Fitting an antibody to an inorganic diphosphatase

One isoleucine, on a loop just ahead of a glutamate-rich helix, has both chains of an antibody gathered around it. It belongs to our target, an inorganic diphosphatase from Eubacteriales. Every structure and binding outcome here comes from computation rather than experiment.

The target: MSNERVIDACRLYCEENNLLHEYSVFLEQEEALQTGKQYLGKVINVTVDRPLGSHHPKHSDIVYPVNYGYCDEVFAADGEPQDVYILGIYEPISVFKGRVIAVIRRFDDVENKWVVCPDEYIFTKEEIAEATEFQERYFKTEILMQGDF

The starting antibody Fv: VH: EVQLQESGPSLVKPSQTLSLTCSVTGDSVTIGSWSWIRKFPGNKLEYMGYITYFGSTYYHPSLKSRISITRDTSKNQYYLQLNSVTTEDTATYYCASNPIGVWGAGTTVTVSS VL: DIVLTQSPATLSVTPGDSVSLSCRASQSVGSYLHWYQQKSHESPRLLIKYASELLSGIPSRFSGSGSGTDFTLSINSVETEDFGMYFCQQTETSSFTFGGGTKLEIK

This is the structural model for those sequences.
């Protein structure tokens, strides 16, 4: 059986078993991850829509311990702007320009989250995990930094 | 502009606890991460550990059983405690802020009988 | 722990010489490798962050290159104020480690 016939059989199997949606989601997740890899070490502009200290609009028991927002030059798998955690800014802000230091891969969600900080700051995986745990604790995640690719 | 100043004893006896204070001005110890680093005779540097923005601590594995880093936010200070010292703990001790560029002047501690 | 091996241990040069200092990591640290200078009786000073990014106020004769496991600090035309110790540091892991240092001294 040729490799082309095996590939075609796998595609047809997914089609016959209503798995094409899952396959499409997988491909989108992989593309989003590769986009995140390309941005590691680069400086991006972030718009903050959940400032440090604000409450989640639907879950008022959730307080944002960090500034959280989005980069509208990059889109997530769901077509919305890329969500970004901001570390190293210890006051509420509305805009930020910072270095992408990590991608938080979510295995049980379609979206990854990015982490930025000021150029002069160093954060480890453990610090990133601690800072984002308030929200990421509900997902199965992996923190990826430039050395992980 | 942030400034860091180490203080504490210059001489400690073996088996005792070394206690150092870092006094911080120009920034709050509740902001960022705060480190202890030491330089041994012979110019070898060792990163000892740090306390994070959230108050969690991370320590060099070789020191994990005997090191403690704490902070007092009301005094804007953070502390190093190193238990059961030996002559091999003789070093210049630095406190340092995150980012990685700002260090205190250092304090030399000799462990000797 | 990630071991950083610096070479040479000592580098004796005349002002005006160009030099390269090596730092090798025992495993990949990506670009999370930083260079410090420490002159006698002074605290270490950060020169280069993220392998190649020169800090503001550091002379342009300093440069850094490399990624992964092999890193180089270059000084183009050494000046008398450049003599001292040079250390690399990795921050890929929370167990930050330093290299053993290179002493840059006058011939």
């Amino acid at each position: 059986m040729s490799n082309e016939r095996v590939i075609d059989a796998c595609r047809l199997y997914c089609e016959e078993n209503n798995l094409l949606h899952e396959y499409s989601v997988f491909l989108e997740q992989e593309e989003a991850l590769q986009t995140g890899k390309q941005y590691l070490g680069k400086v991006i502009n972030v718009t903050v829509d959940r400032p440090l200290g604000s409450h989640h609009p639907k879950h008022s028991d959730i307080v944002y311990p960090v500034n959280y927002g989005y980069c509208d030059e990059v889109f997530a798998a769901d077509g919305e702007p890329q969500d970004v955690y901001i570390l190293g800014i210890y006051e509420p802000i509305s805009v930020f320009k910072g270095r992408v230091i990590a991608v938080i891969r979510r295995f049980d969600d379609v979206e990854n989250k990015w982490v930025v900080c000021p150029d002069e700051y160093i954060f480890t995986k453990e610090e990133i995990a601690e800072a984002t745990e308030f929200q990421e604790r509900y997902f199965k995640t992996e923190i990826l930094m430039q050395g992980d690719f | 502009e942030v400034q860091l100043q180490e203080s504490g004893p210059s001489l400690v006896k073996p088996s005792q606890t070394l206690s150092l204070t870092c006094s911080v001005t120009g920034d709050s110890v509740t902001i960022g991460s705060w480190s202890w680093i030491r330089k041994f005779p012979g110019n070898k540097l060792e990163y000892m550990g740090y306390i994070t923005y959230f108050g969690s601590t991370y320590y060099h594995p070789s020191l994990k059983s005997r090191i403690s880093i704490t902070r007092d936010t009301s005094k804007n200070q953070y502390y190093l405690q190193l238990n059961s010292v030996t002559t091999e703990d003789t070093a210049t001790y630095y406190c340092a802020s995150n980012p990685i560029g700002v260090w205190g002047a250092g304090t030399t501690v000799t462990v000797s009988s | 722990d990630i071991v950083l091996t610096q070479s040479p241990a000592t580098l004796s040069v005349t002002p005006g010489d160009s030099v390269s200092l090596s730092c090798r990591a025992s495993q990949s640290v990506g670009s999370y490798l930083h260079w410090y200078q420490q002159k006698s009786h002074e605290s270490p000073r950060l020169l280069i962050k993220y392998a190649s990014e020169l800090l503001s106020g550091i002379p342009s004769r300093f440069s850094g290159s490399g990624s992964g496991t092999d890193f180089t600090l270059s000084i183009n035309s050494v000046e008398t104020e450049d003599f001292g110790m040079y250390f690399c540091q990795q921050t890929e892991t929370s167990s930050f480690t330093f290299g053993g240092g290179t002493k840059l001294e006058i011939k």

That isoleucine is Ile122. Target residues carry no prefix, while H: and L: mark the antibody's heavy and light chains, each numbered sequentially. Every variant is built on the current lead, initially the starting design, and compared with it.

H:Gly32 in CDR-H1 hydrogen-bonds through its backbone to Tyr90, and H:Asn98 in CDR-H3 bonds to the Ile122 backbone. L:Tyr50 in CDR-L2 rests against Arg99 and Ile122 and bonds to the Tyr121 backbone. What impact do H:Gly32Asp, H:Asn98Tyr and L:Tyr50His have together?

Prediction: Binding strength drops sharply. No reliable pose emerges, and we cannot single out a culprit.

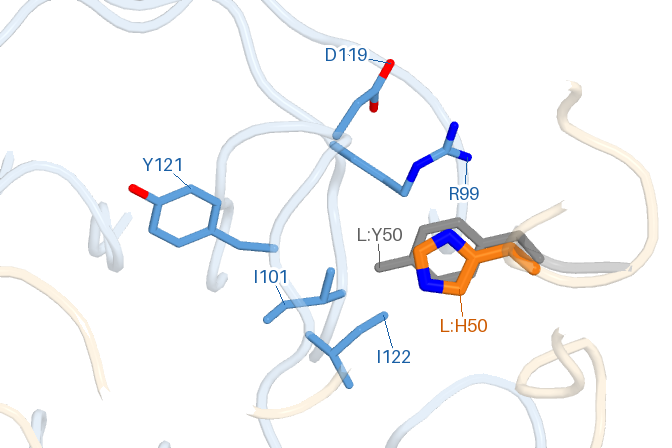
L:Tyr50His laid onto the earlier pose near Arg99, Tyr121 and Ile122, with the old side chain gray, the new one orange and target residues blue. Each close-up shows one of several predicted models, with close polar atoms joined by dashes; the description keeps to bonds found in a majority of the models.

H:Ser56 in CDR-H2 hydrogen-bonds to Glu130 on the helix. Is binding better after H:Ser56Arg?

Prediction: No, it is far worse. The model finds no convincing complex. Arginine complements glutamate in charge, but is probably too long for a spot that serine fits.

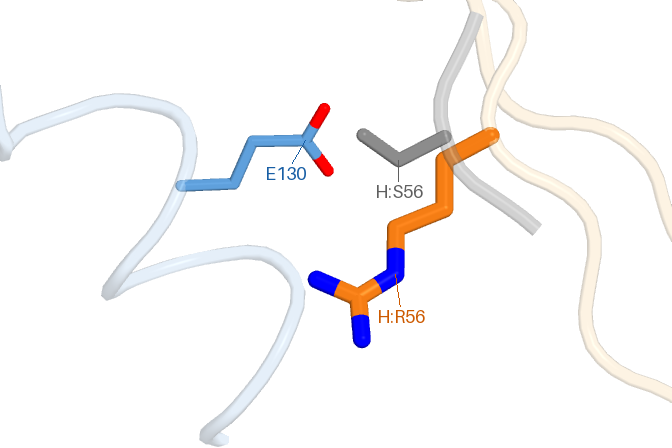
H:Ser56Arg beside Glu130.

L:Ser94 in CDR-L3 touches Thr124 and hydrogen-bonds to Glu126. Does the L:Ser94Glu variant retain less affinity than the current lead?

Prediction: Yes, much less. Its placement is uncertain, plausibly because a carboxylate replaces a hydrogen-bond donor and repels Glu126.

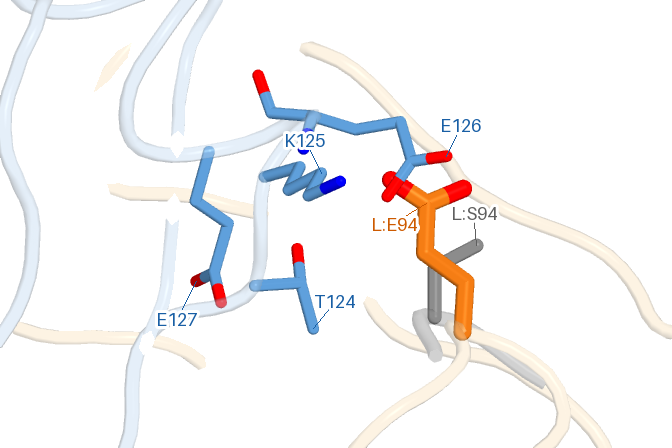
L:Ser94Glu laid onto the earlier pose near Thr124, Glu126 and Glu127.

H:Pro99 in CDR-H3 lies against Glu120 and Tyr121. In what direction, if any, does H:Pro99Asn move binding?

Prediction: Upward, and this variant becomes the current lead. The asparagine contacts Tyr121 and Phe123, pairs backbone to backbone with Ile122, and also bonds to that residue's backbone and to Glu127 through its side chain. The gain likely comes from two things proline lacks, a backbone NH and a polar side chain.

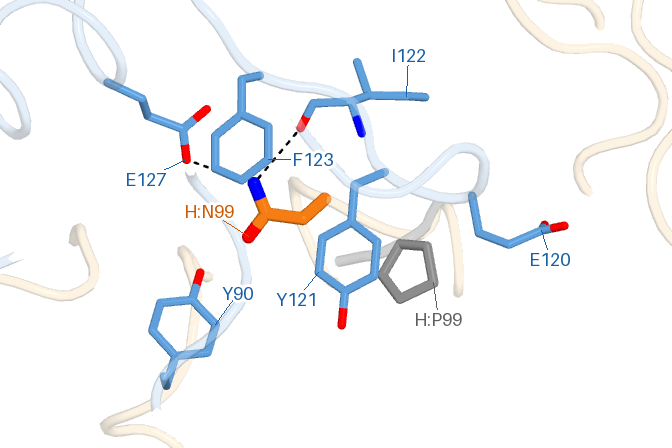
H:Pro99Asn among Tyr121, Ile122, Phe123 and Glu127.

H:Gly32 still has its backbone bond to Tyr90. Is binding impaired by H:Gly32Ala?

Prediction: No, it is roughly preserved. The pose shifts and alanine only grazes Tyr90. H:Ile31 and H:Tyr50 lose contacts while L:Lys49 and L:Tyr50 settle against Ile122, which may balance out. We keep glycine.

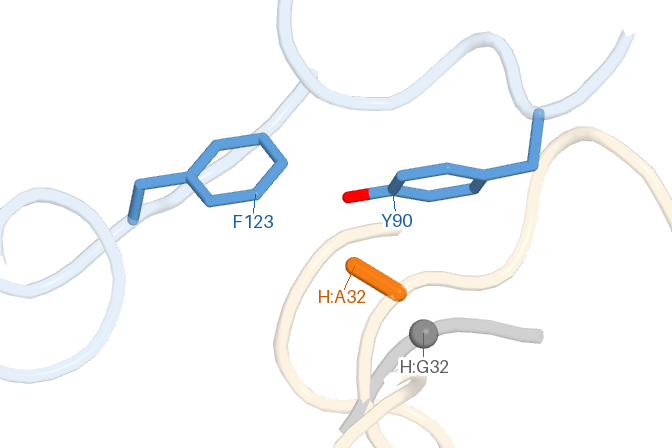
H:Gly32Ala near Tyr90 and Phe123.

H:Tyr58 in CDR-H2 leans on Glu126. What outcome should we expect from H:Tyr58Arg?

Prediction: Binding is likely much impaired, with no dependable pose. The flat ring may supply a fit against the helix that a flexible positive chain cannot replace.

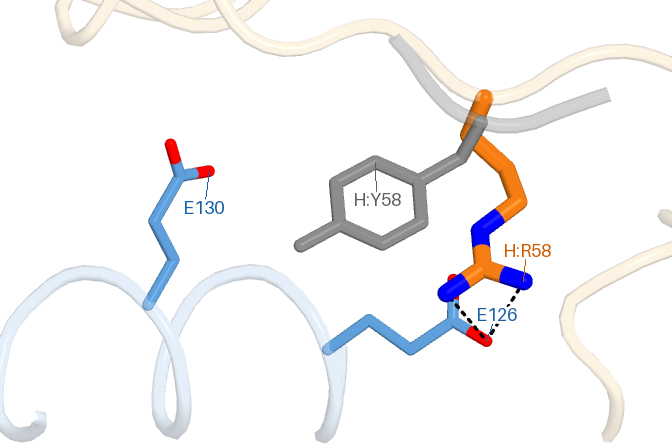
H:Tyr58Arg near Glu126 and Glu130.

H:Ile31 in CDR-H1 packs against Tyr90. What is the impact of H:Ile31Asn?

Prediction: Binding strength increases greatly, and we carry this replacement forward. Asparagine packs against the same tyrosine, so the contacts do not explain the gain.

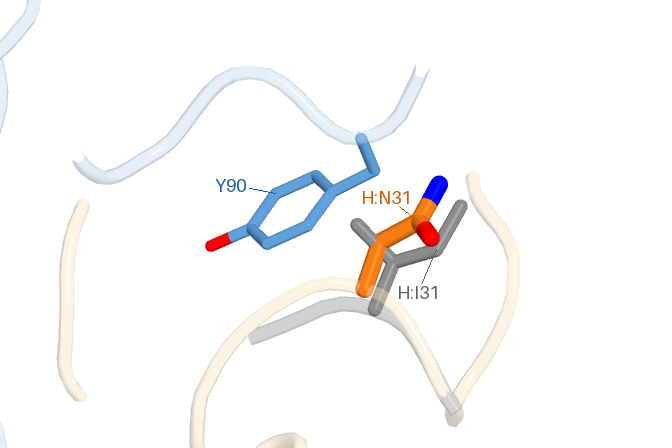
H:Ile31Asn beside Tyr90.

H:Ser33 in CDR-H1 hydrogen-bonds to Glu127. H:Tyr50 in CDR-H2 touches that glutamate and bonds to Thr124. Framework L:Lys49, near Arg99 and Glu120, forms a salt bridge with Asp119. Is binding better after H:Ser33Pro, H:Tyr50Arg and L:Lys49Arg?

Prediction: No, it is far worse. H:Arg50 makes a salt bridge with Glu127, but H:Pro33 and H:Asn98 no longer bond to it, and H:Asn99 loosens its hold on Ile122 and Phe123. L:Arg49 reaches the Asp119 and Glu120 backbones without a salt bridge. The new ion pair apparently cannot repay these losses.

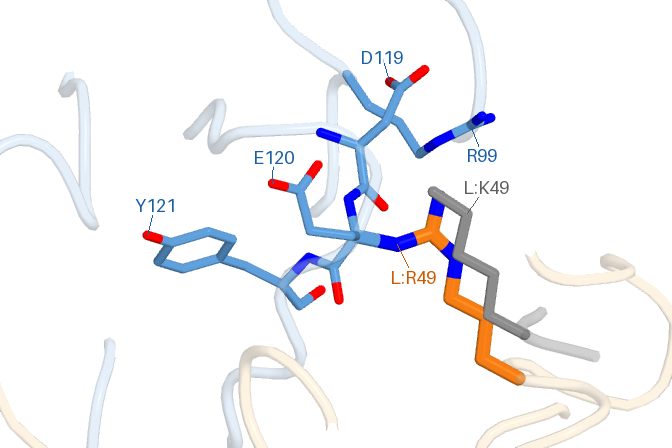
L:Lys49Arg near Arg99, Asp119 and Glu120.

H:Asn99 links Ile122, Phe123 and Glu127. L:Tyr50 contacts Arg99 and the Tyr121 backbone, and L:Ser94 bonds to Glu126. Does a variant with H:Asn99Ser, L:Tyr50Leu and L:Ser94Ile retain less affinity?

Prediction: Yes, far less. H:Ser99 keeps the backbone pairing with Ile122 but not the side-chain bonds. L:Leu50 scarcely reaches Arg99, and L:Ile94 touches Glu126 without bonding. Lost hydrogen bonds are a plausible cause, though we cannot apportion the damage.

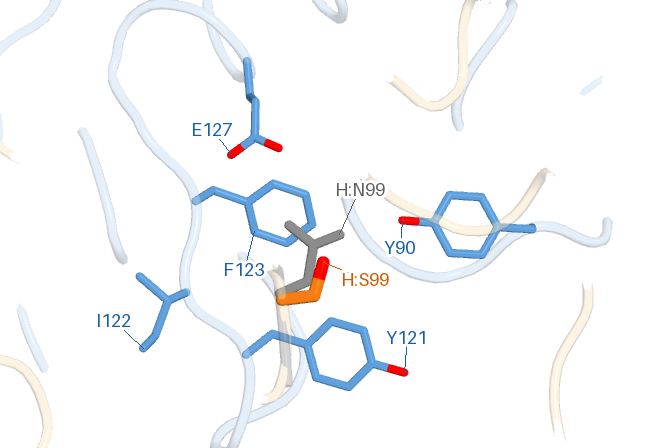
H:Asn99Ser near Tyr121, Ile122 and Glu127.

Next to H:Asn99 and its bonds to Ile122 and Glu127, H:Ile100 rests on Tyr121. L:Tyr32 in CDR-L1 covers Met145 and Gln146 and bonds to the Ile101 backbone. Which way, if any, do H:Asn99His, H:Ile100Asn and L:Tyr32Asn move binding?

Prediction: Downward. Histidine keeps the backbone pairing and packs on Tyr121 and Phe123, but misses Glu127. Both new asparagines hardly meet the target, and H:Tyr50 and H:Tyr58 lose contacts. These losses may add up.

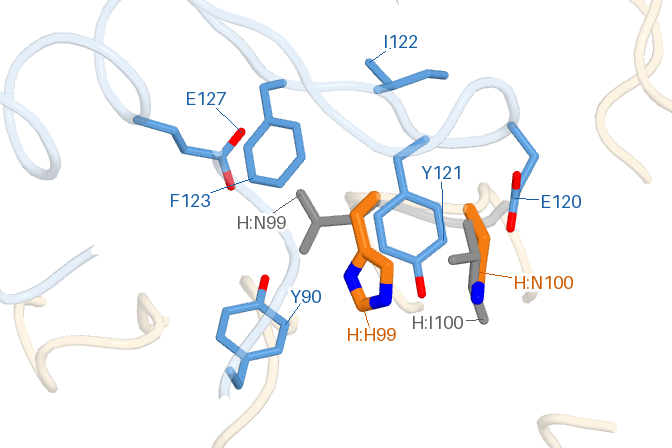
H:Asn99His and H:Ile100Asn near Glu120, Tyr121, Ile122 and Glu127.

L:Glu92 in CDR-L3 touches Gly147 and sits near the similarly charged Asp148. Is binding impaired by L:Glu92Asp?

Prediction: No, it stays about level, and the current lead stands. The Gly147 contact goes, as does the salt bridge from L:Lys49 to Asp119. Shortening the side chain leaves its negative charge near Asp148, so any repulsion probably remains.

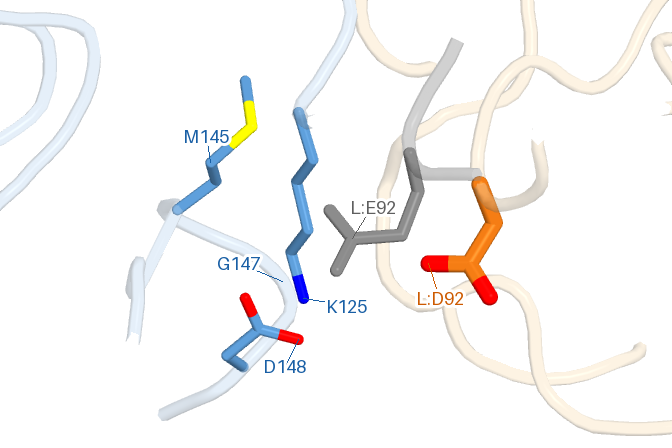
L:Glu92Asp near Lys125, Gly147 and Asp148.

H:Tyr50 contacts Thr124 and Glu127, L:Tyr32 spans Ile101, Met145 and Gln146, and L:Glu92 touches Gly147. What should we expect from H:Tyr50Asn, L:Tyr32Gln and L:Glu92Asp together?

Prediction: Binding is likely improved, and all three enter the current lead. H:Asn50 has no lasting contact, and L:Asp92 remains near Asp148. L:Gln32 lies against Met145 and bonds to the Gln146 backbone, while L:Ser31 now pairs backbone to backbone with Gln146. A closer fit to this loop may explain the gain, but only L:Glu92Asp has been tried alone, with little effect.

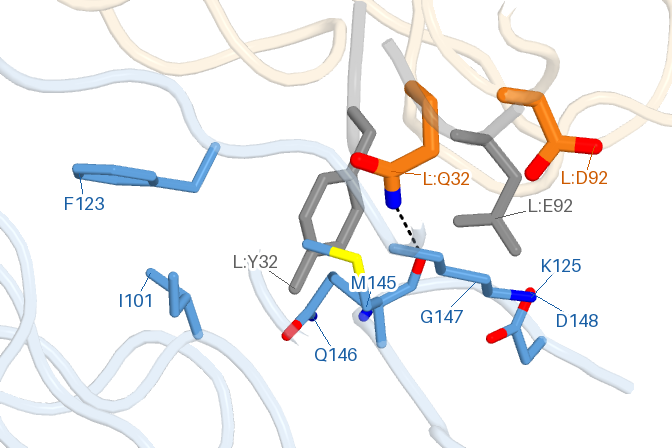
L:Tyr32Gln and L:Glu92Asp near Met145, Gln146 and Asp148.

L:Ser94 still hydrogen-bonds to Glu126. What is the impact of L:Ser94Asn?

Prediction: Binding strength is essentially unaffected, so serine stays. Asparagine touches Glu126 without the bond. Set beside the glutamate result, this suggests that avoiding negative charge matters more here than keeping that bond.

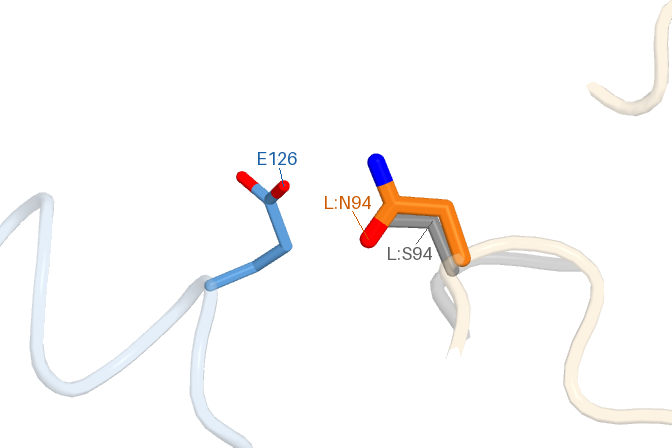
L:Ser94Asn beside Glu126.

H:Thr52 in CDR-H2 hydrogen-bonds to Glu130, while H:Asn50 and, in CDR-L3, L:Ser95 have no stable target contact. Is binding better after H:Asn50Tyr, H:Thr52Ser and L:Ser95Pro?

Prediction: Better, yes, and this becomes the current lead. The restored H:Tyr50 packs against Glu126 and Glu127 and bonds to Glu126. H:Ser52 keeps the Glu130 bond, H:Tyr58 now engages both Glu126 and Glu130, and L:Pro95 stays off the target. Fuller coverage of the helix seems to help, though no single replacement can take the credit.

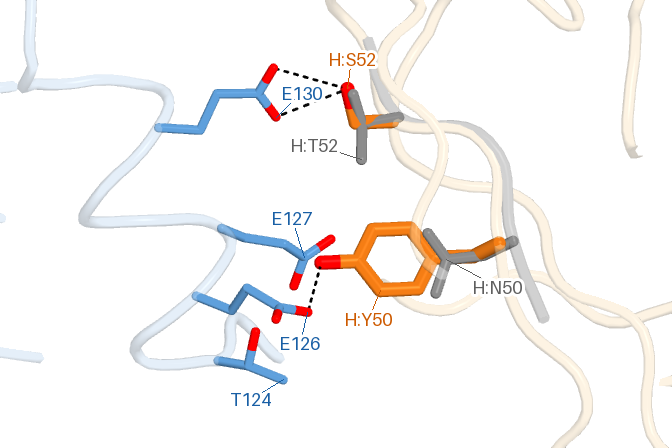
H:Asn50Tyr and H:Thr52Ser near Glu126, Glu127 and Glu130.

H:Asn31 rests on Tyr90. L:Lys49 contacts the Asp119 backbone, Glu120 and Ile122, and L:Glu53 in CDR-L2 forms a salt bridge with Arg99. Does a variant with H:Asn31Phe, L:Lys49Arg and L:Glu53Tyr retain less affinity?

Prediction: No, it retains about the same, and we keep the current lead. H:Phe31 also rests on Tyr90. L:Tyr53 trades the salt bridge for packing on Arg99 and a bond to Gln146, while L:Arg49 gains a salt bridge with Asp119. The exchanges may cancel.

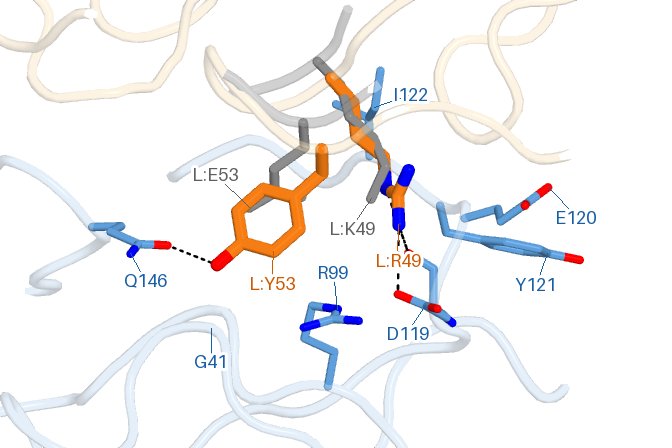
L:Lys49Arg and L:Glu53Tyr near Arg99, Asp119, Glu120 and Gln146.

The best design overall carries H:Ile31Asn, H:Thr52Ser, H:Pro99Asn, L:Tyr32Gln, L:Glu92Asp and L:Ser95Pro. It is predicted to bind far better than the start, with a confidently modelled interface.

Its sequence: VH: EVQLQESGPSLVKPSQTLSLTCSVTGDSVTNGSWSWIRKFPGNKLEYMGYISYFGSTYYHPSLKSRISITRDTSKNQYYLQLNSVTTEDTATYYCASNNIGVWGAGTTVTVSS VL: DIVLTQSPATLSVTPGDSVSLSCRASQSVGSQLHWYQQKSHESPRLLIKYASELLSGIPSRFSGSGSGTDFTLSINSVETEDFGMYFCQQTDTSPFTFGGGTKLEIK

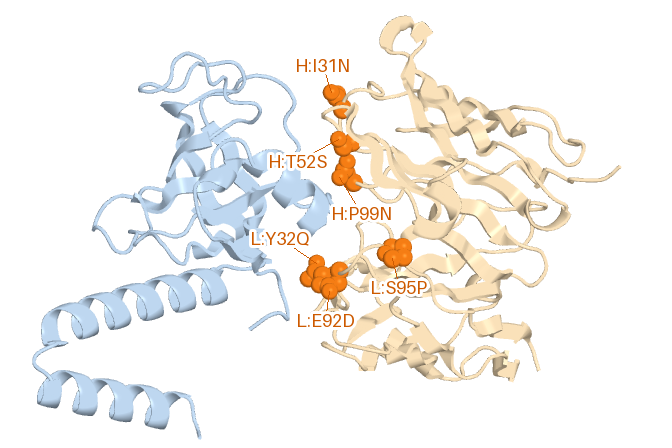
The whole final complex, with the target pale blue, the binder pale orange and side chains that differ from the start as orange spheres.

What, then, does this target want? At the central loop, the predictions favor H:Asn99, whose backbone and side chain together tie Ile122 to Glu127. Around it, H:Ile100 packs on Tyr121, while L:His34, L:Lys49 and L:Tyr50 enclose Ile122. At Tyr90, they favor asparagine over isoleucine at H:31, with a small residue at H:32.

Along the acidic helix, they favor neutral hydrogen-bond donors: serines at H:33, H:52, H:56 and L:94, where asparagine also serves, and tyrosines at H:50 and H:58. H:Phe54 adds packing on Pro65 and Ala131. At the edges, L:Ser31 and L:Gln32 hold the Gln146 backbone, and L:Glu53 and L:Asp92 pair with Arg99 and Lys125, though the evidence for these choices is less direct.

The predictions argue against glutamate at L:94, proline at H:99, and arginine at H:56 or H:58. On this acidic surface, they favor a well-placed hydroxyl or amide over simply adding positive charge.